Shaping a nanobody against a Pseudoclavibacter N-acetyltransferase

The site on this N-acetyltransferase from Pseudoclavibacter poses a mixed chemical problem. Its helices interleave acidic and basic side chains with hydrophobic ones, and the neighbouring strand and loops expose backbone groups. A binder has to cover the nonpolar surface while leaving the polar groups with partners or with water.

Target sequence: MDGMSGTVFRQDTESERFVLRDEEGALLSAVDYRVNGPVIALTHVFTPPALRGRGWAAEAMRHTVDHIAQQGDLRVRPSCWYAARWFERHPERASLLVDASAAH

Starting nanobody: QVQLVESGGGLVQPGGSLRLSCAASGSTSSISAMGWYRQAPGEQRESVASMDSEGEATYADSVKGRFTISRDNAKNTVALQMNSLKPEDTAVYYCHALSWRGFVARVYWGQGTQVTVSS

Modelled complex:
Amino acid sequence: MDGMSGTVFRQDTESERFVLRDEEGALLSAVDYRVNGPVIALTHVFTPPALRGRGWAAEAMRHTVDHIAQQGDLRVRPSCWYAARWFERHPERASLLVDASAAH
Amino acid sequence: QVQLVESGGGLVQPGGSLRLSCAASGSTSSISAMGWYRQAPGEQRESVASMDSEGEATYADSVKGRFTISRDNAKNTVALQMNSLKPEDTAVYYCHALSWRGFVARVYWGQGTQVTVSS
Repeated sequence: MDGMSGTVFRQDTESERFVLRDEEGALLSAVDYRVNGPVIALTHVFTPPALRGRGWAAEAMRHTVDHIAQQGDLRVRPSCWYAARWFERHPERASLLVDASAAH
Repeated sequence: QVQLVESGGGLVQPGGSLRLSCAASGSTSSISAMGWYRQAPGEQRESVASMDSEGEATYADSVKGRFTISRDNAKNTVALQMNSLKPEDTAVYYCHALSWRGFVARVYWGQGTQVTVSS
């Protein structure tokens, strides 16, 4: 348990959010989502103010995107500025995004 | 709406080179990242090379050292220089672009250009 270890990632389906906690259960960051048909919208990314600037939001996003990719049945719509910027910085994950060219 | 048009595909012998180009048109001011994917028959589309809005490139391990991605932001083009081509590189190559509008990100894909590496 070295470096970035010591975190627990979980999808909370009742509250519709992905949650990253430390091993003591304290919230590090969360990603709110909404599912509509084949699309999962990422609507808000939250990090407690005292923990901002330490990379927790980016870690929560990475875990969220990896989880969605593993399930394989949803396309992602980043619907807040943090989620959209995360995909800009990770263009190799572009195949997960909602395909705008096919819509019309 | 953004449209992407690839060019530069073709038939080449192993060890040869090709240069792919992709031109974006339409609402191009919203484009932040561009890149290349490829798809061989019966396989999933896989990332080959991508360049983010800050000009940082990412490559698939299988093409590292052989392929080079570049962008001309003034012309809204992205290119892929492919050297030391192998039969395993045979695929349809797709350009993609990431676009932002109102905090919503989406991806656009081109129609693809065929690359065939054969003796």

All structures and binding outcomes here come from computation, and none has been measured experimentally. Numbering is sequential along each chain, with no antibody scheme applied, and mutations are always in the binder.

In the starting model, the binder's CDR3 makes backbone hydrogen bonds to target P78, C80, V98 and A100. CDR1 and CDR2 sit over target E88 and P91, while the binder's framework residues Y37 and W109 meet the region around target S95. Each design is compared with the incumbent, the best so far.

The first design combines A33Y in CDR1, where alanine rests on target P91, with R106W in CDR3, where arginine lies against target A100. It ranks far lower, with no reliable pose. One of the new rings may not fit, but the pair cannot tell us which.

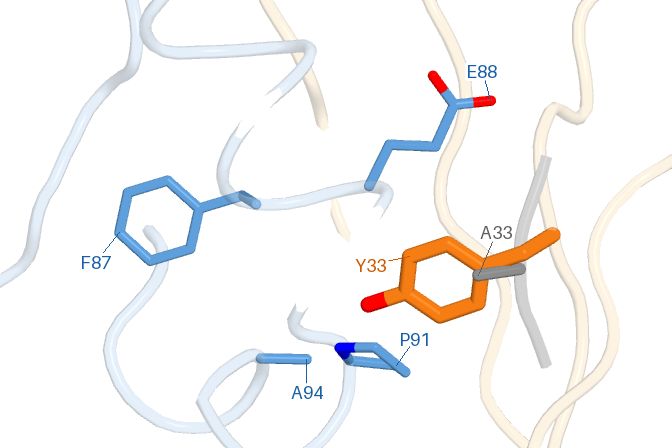
A33Y near target F87, E88, P91 and A94, with the old side chain gray, the new one orange and target residues blue. The close-ups each come from a single predicted structure, whose polar contacts are dashed; a bond that most other predictions lack is treated as absent in the text.

E56R replaces a CDR2 glutamate that has no persistent contact with the target. Predicted affinity rises, and this becomes the incumbent. The arginine donates a hydrogen bond to the backbone of target R89, so its reach and donor groups probably supply something glutamate cannot.

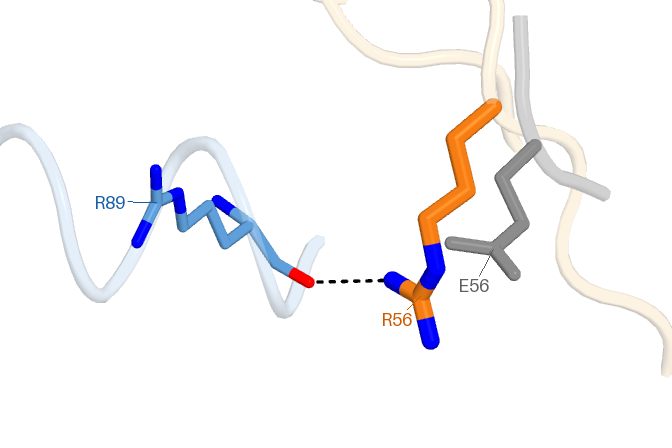
E56R beside target R89.

Next, E54S shortens a CDR2 residue that grazes target R85 and R89, and R106K alters the one against target A100. The design ranks lower. The lysine keeps its contact, whereas the serine finds no steady partner. Removing an acid near two target arginines is a plausible cost, though it is not tested alone.

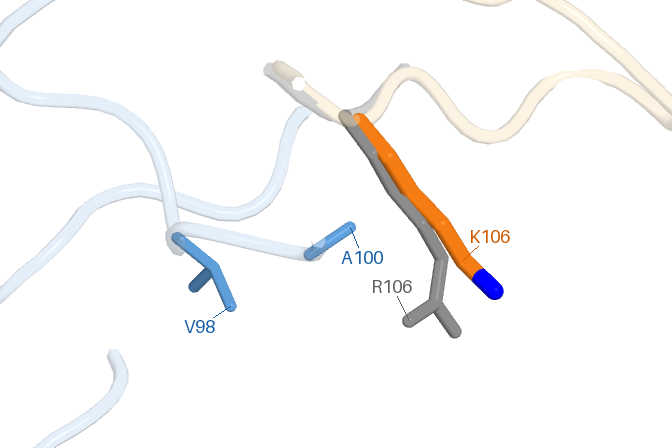
R106K with target V98 and A100.

L98K and V107I both lie in CDR3. The leucine packs against target F87 and E88, while the valine touches target L97 and pairs its backbone with target V98 and A100. Predicted affinity falls sharply, and the complex cannot be placed with confidence. A charge against phenylalanine or crowding at the backbone pairing could each be responsible.

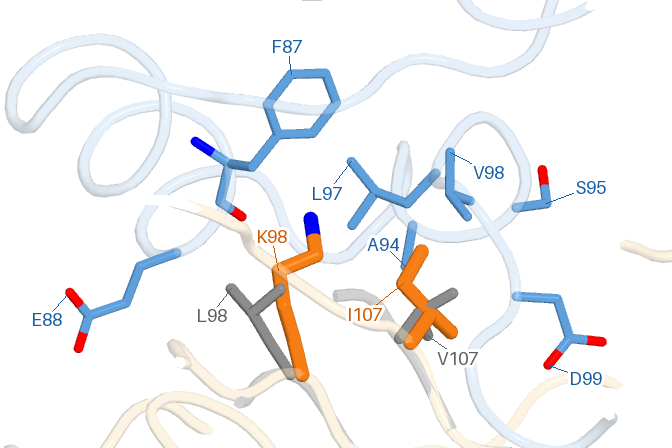
V107I and L98K laid onto the earlier pose, among target F87, E88, L97 and V98.

L98V shortens that same leucine, and V104I enlarges a CDR3 valine lying on target R77. This pair ranks lower. The isoleucine stays on R77, but the new valine only brushes target A94 and L97, and binder S53 and W109 lose hydrogen bonds. Valine may be too short for position 98.

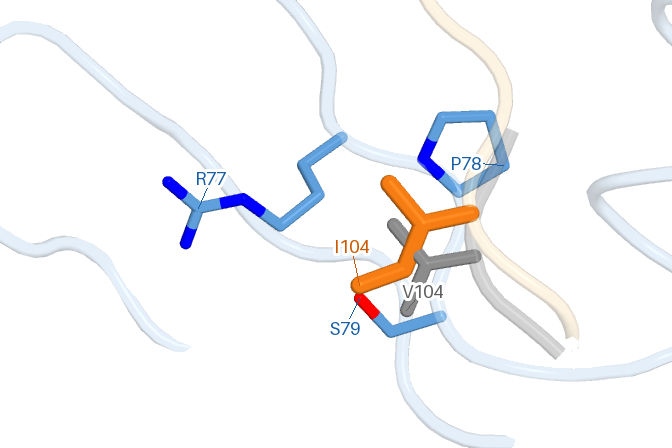
V104I next to target R77, P78 and S79.

V104H and V107Y put rings in place of the valines on target R77 and L97. The design drops far down the ranking and yields no dependable pose. Crowding along the CDR3 backbone pairing is a reasonable guess, without singling out either ring.

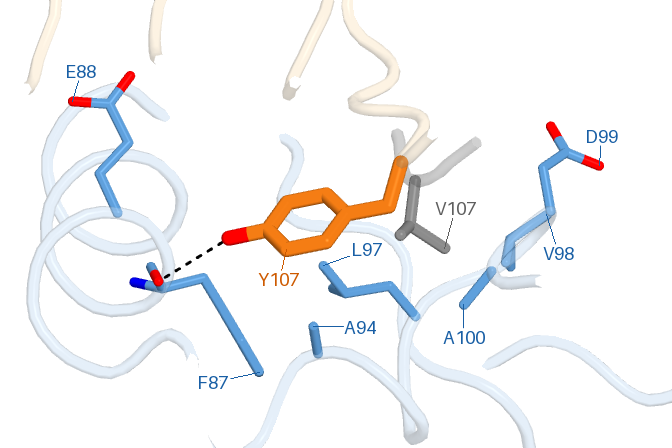
V107Y with target F87, A94, L97 and V98.

S32D and S53D replace serines that touch target E88, the latter through a hydrogen bond. With them come F103E, at a CDR3 ring covering target C80 and W81, and R106Q, over target A100. Predicted affinity falls a long way, leaving no trustworthy pose. Acids beside E88 and the loss of aromatic packing are both likely liabilities.

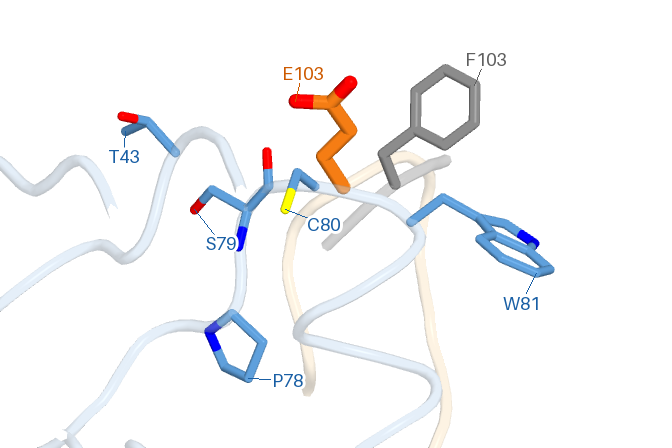
F103E laid onto the earlier pose, near target S79, C80 and W81.

W100R exchanges a CDR3 tryptophan lying on target W81, A84 and R85, while R106S trims the arginine on target A100. The result ranks higher, and both mutations are carried forward. Binder R100 still packs on W81 and A84 and adds a salt bridge to target E88, although binder S53 loses its bond to that glutamate. The new serine makes only glancing contact. The charge pair is the most visible explanation, but the smaller residue at 106 may contribute.

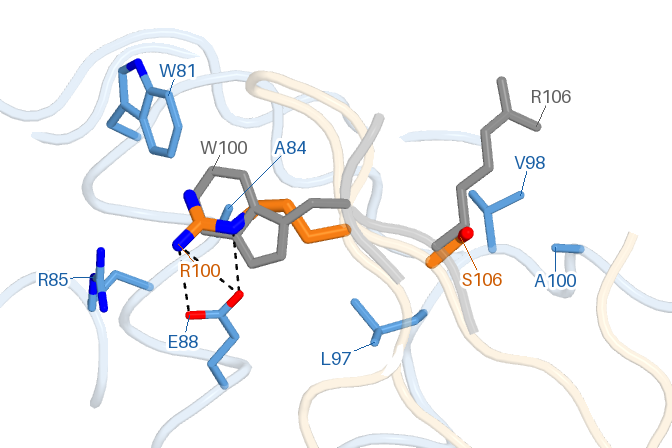
W100R and R106S with target W81, A84, E88 and A100.

R100H replaces that bridging arginine, together with V104L at the valine on target R77. Predicted affinity falls. The histidine scarcely reaches target W81 and A84 and makes no salt bridge, while the leucine shifts to target S79. Being shorter and mostly neutral, histidine is probably a poor substitute here.

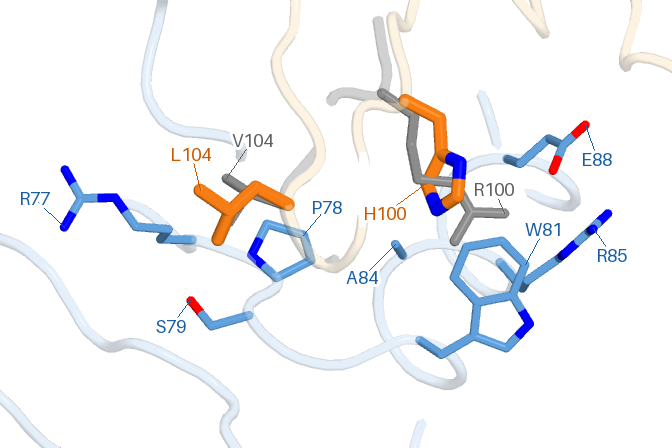
R100H and V104L with target R77, S79, W81 and E88.

S50W enlarges a CDR2 serine on target P91, and Y108W a CDR3 tyrosine on target A100 and S101. The incumbent ranks higher than this design. Both tryptophans keep those contacts, and binder W50 even bonds to the backbone of target E88, but binder S32 and A33 lose their packing. The added bulk may displace CDR1.

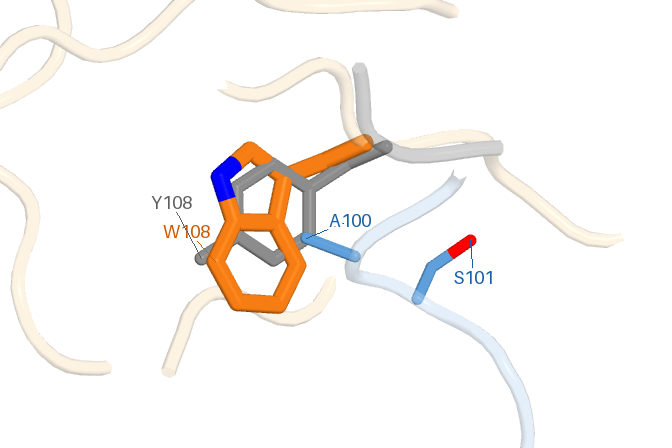
Y108W against target A100 and S101.

F103Y adds a hydroxyl to the ring on target C80 and W81. The ranking is essentially unchanged, so the incumbent stays. Tyrosine keeps the packing and the backbone bond to C80, suggesting that the hydroxyl matters little.

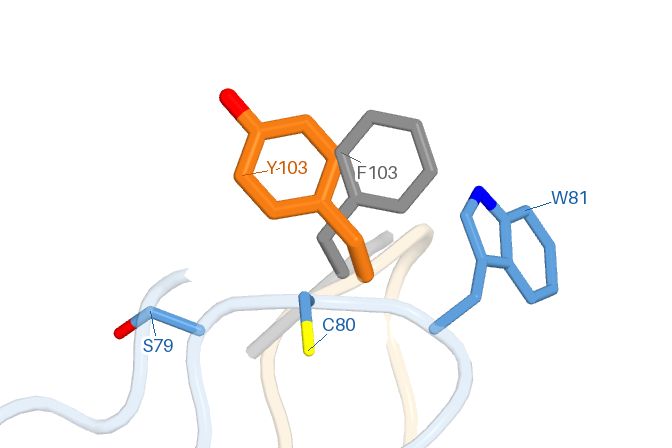
F103Y beside target S79, C80 and W81.

V104T alters the valine on target R77, and A105L extends the adjacent alanine, which touches target P78 and A84 and bonds to the P78 backbone. Predicted affinity rises, giving a new incumbent. Threonine stays on R77, while leucine keeps alanine's contacts and reaches target F87 and E88, as binder L98 lets go of F87. Fuller packing against the helix is a likely reason, though threonine's share is unknown.

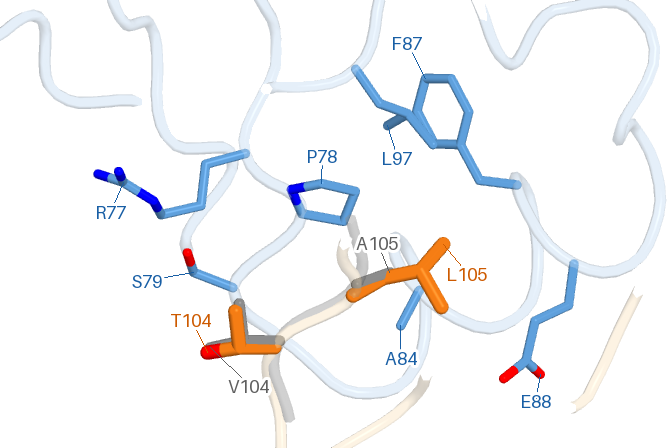
A105L and V104T with target R77, P78, A84, F87 and E88.

S30G, at a CDR1 serine with no lasting target contact, is paired with F103Y at the ring on target C80 and W81. Predicted affinity holds about level, and neither mutation is kept. Glycine finds no partner and tyrosine stays on C80, so little changes at the interface.

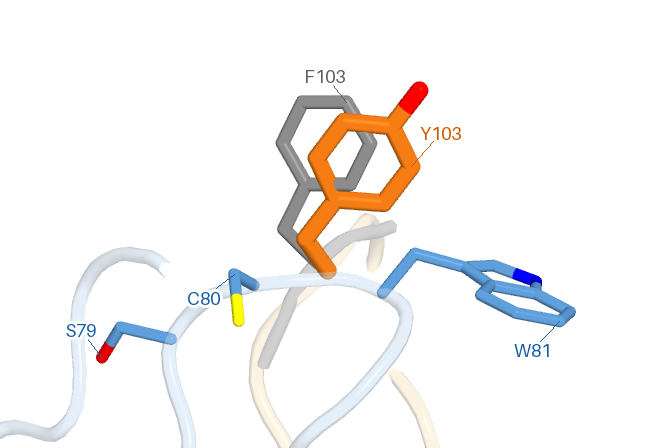
F103Y with target S79, C80 and W81.

Another design changes two residues on target P91, through S50N and L98A. It adds T58N, which alters a faint contact with target E92, and L105D, at the leucine spanning target P78 to E88. It ranks far lower, with no credible pose. Stripping out two leucines and putting an acid near E88 could explain this, but the effects are inseparable.

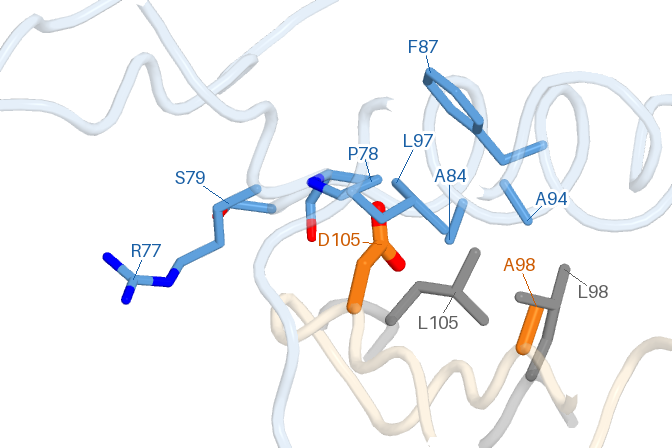
L105D and L98A laid onto the earlier pose, near target P78, A84, F87 and L97.

R100E reverses the charge paired with target E88, and F103E replaces the ring on target C80 and W81. Predicted affinity falls steeply, and no convincing pose emerges. Presumably the salt bridge gives way to repulsion just as the aromatic packing disappears.

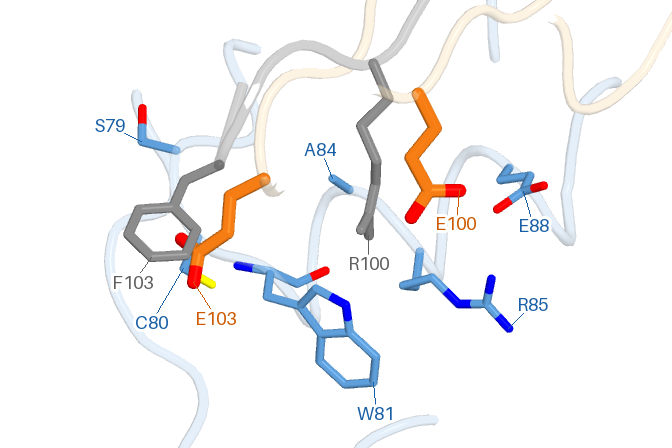
R100E and F103E with target C80, W81, R85 and E88.

D52L replaces a CDR2 aspartate on target P91. It comes with A57I and S99V, at positions lacking steady target contacts, and F103Y, over target C80 and W81. This design ranks higher and becomes the incumbent with all four. Binder L52 packs on target E88 and binder T58 gains P91, while the new isoleucine and valine still have no steady partner. Since F103Y was neutral earlier, removing an acid near E88 is an attractive explanation, though indirect effects from 57 and 99 remain possible.

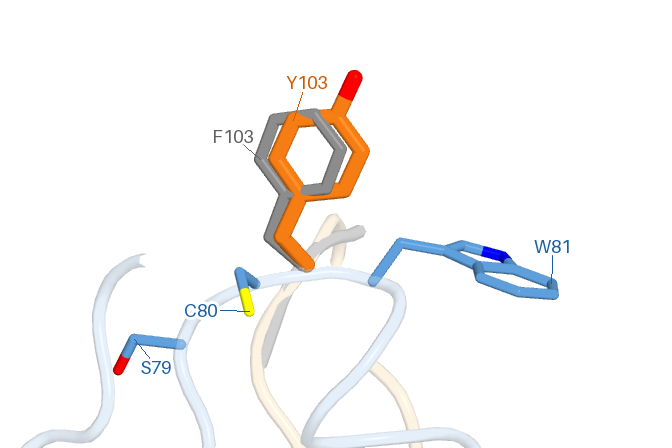
F103Y alongside target S79, C80 and W81.

L98H changes only the leucine now resting on target E88. Predicted affinity falls. Histidine settles on target P91 and A94, while binder T104 leaves target R77 and binder V107 loses its backbone bond to target V98. Despite a new salt bridge from binder E54 to target R89, the ring appears to unseat CDR3.

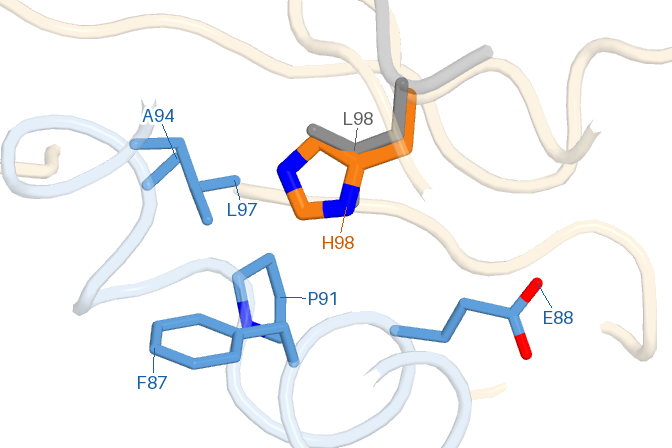
L98H among target F87, E88, P91 and A94.

V107E acts on the valine that packs on target L97 and pairs with the backbone of target V98 and A100. It ranks far lower, and no pose can be trusted. This mutation stands alone, and it suggests that a charge is poorly tolerated in this hydrophobic contact.

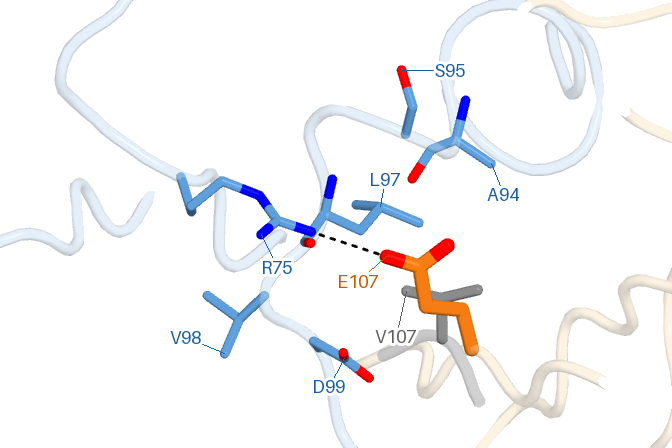
V107E near target A94, L97, V98 and D99.

The best design overall carries D52L, E56R, A57I, S99V, W100R, F103Y, V104T, A105L and R106S. It ranks far higher than the start, with a confidently predicted interface.

Final nanobody: QVQLVESGGGLVQPGGSLRLSCAASGSTSSISAMGWYRQAPGEQRESVASMLSEGRITYADSVKGRFTISRDNAKNTVALQMNSLKPEDTAVYYCHALVRRGYTLSVYWGQGTQVTVSS

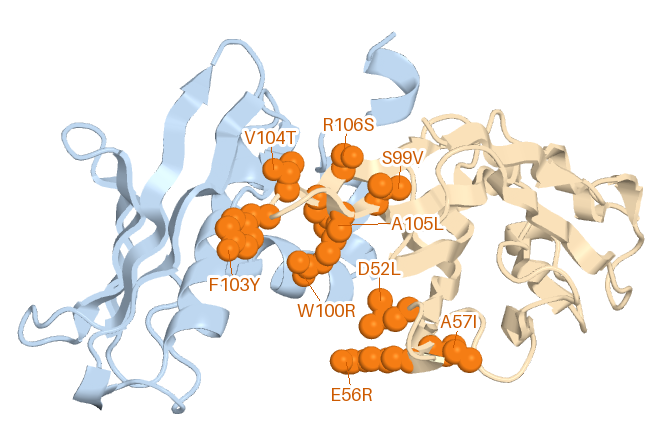
The whole final complex, with the target pale blue, the binder pale orange and side chains that differ from the start as orange spheres.

The predictions favor a CDR3 whose backbone pairs with the target through binder positions 103, 105 and 107, with framework Y37 and W109 holding the region around target S95. In the binder, they favor phenylalanine or tyrosine at 103, leucine at 98 and 105, and valine at 107. Every design that replaces L98 or V107 ranks lower. Threonine at 104 and serine at 106 are accommodated, though neither is tested alone.

Around the helix, the favored binder offers R100 and L52 to target E88, and E54 to target R85. Arginine at 56 also helps, although the final model places it near the like charge of target R89, so its role is uncertain. The predictions argue against acids facing target E88, W81 or L97 and, more tentatively, against large rings at binder positions 33, 50 and 107.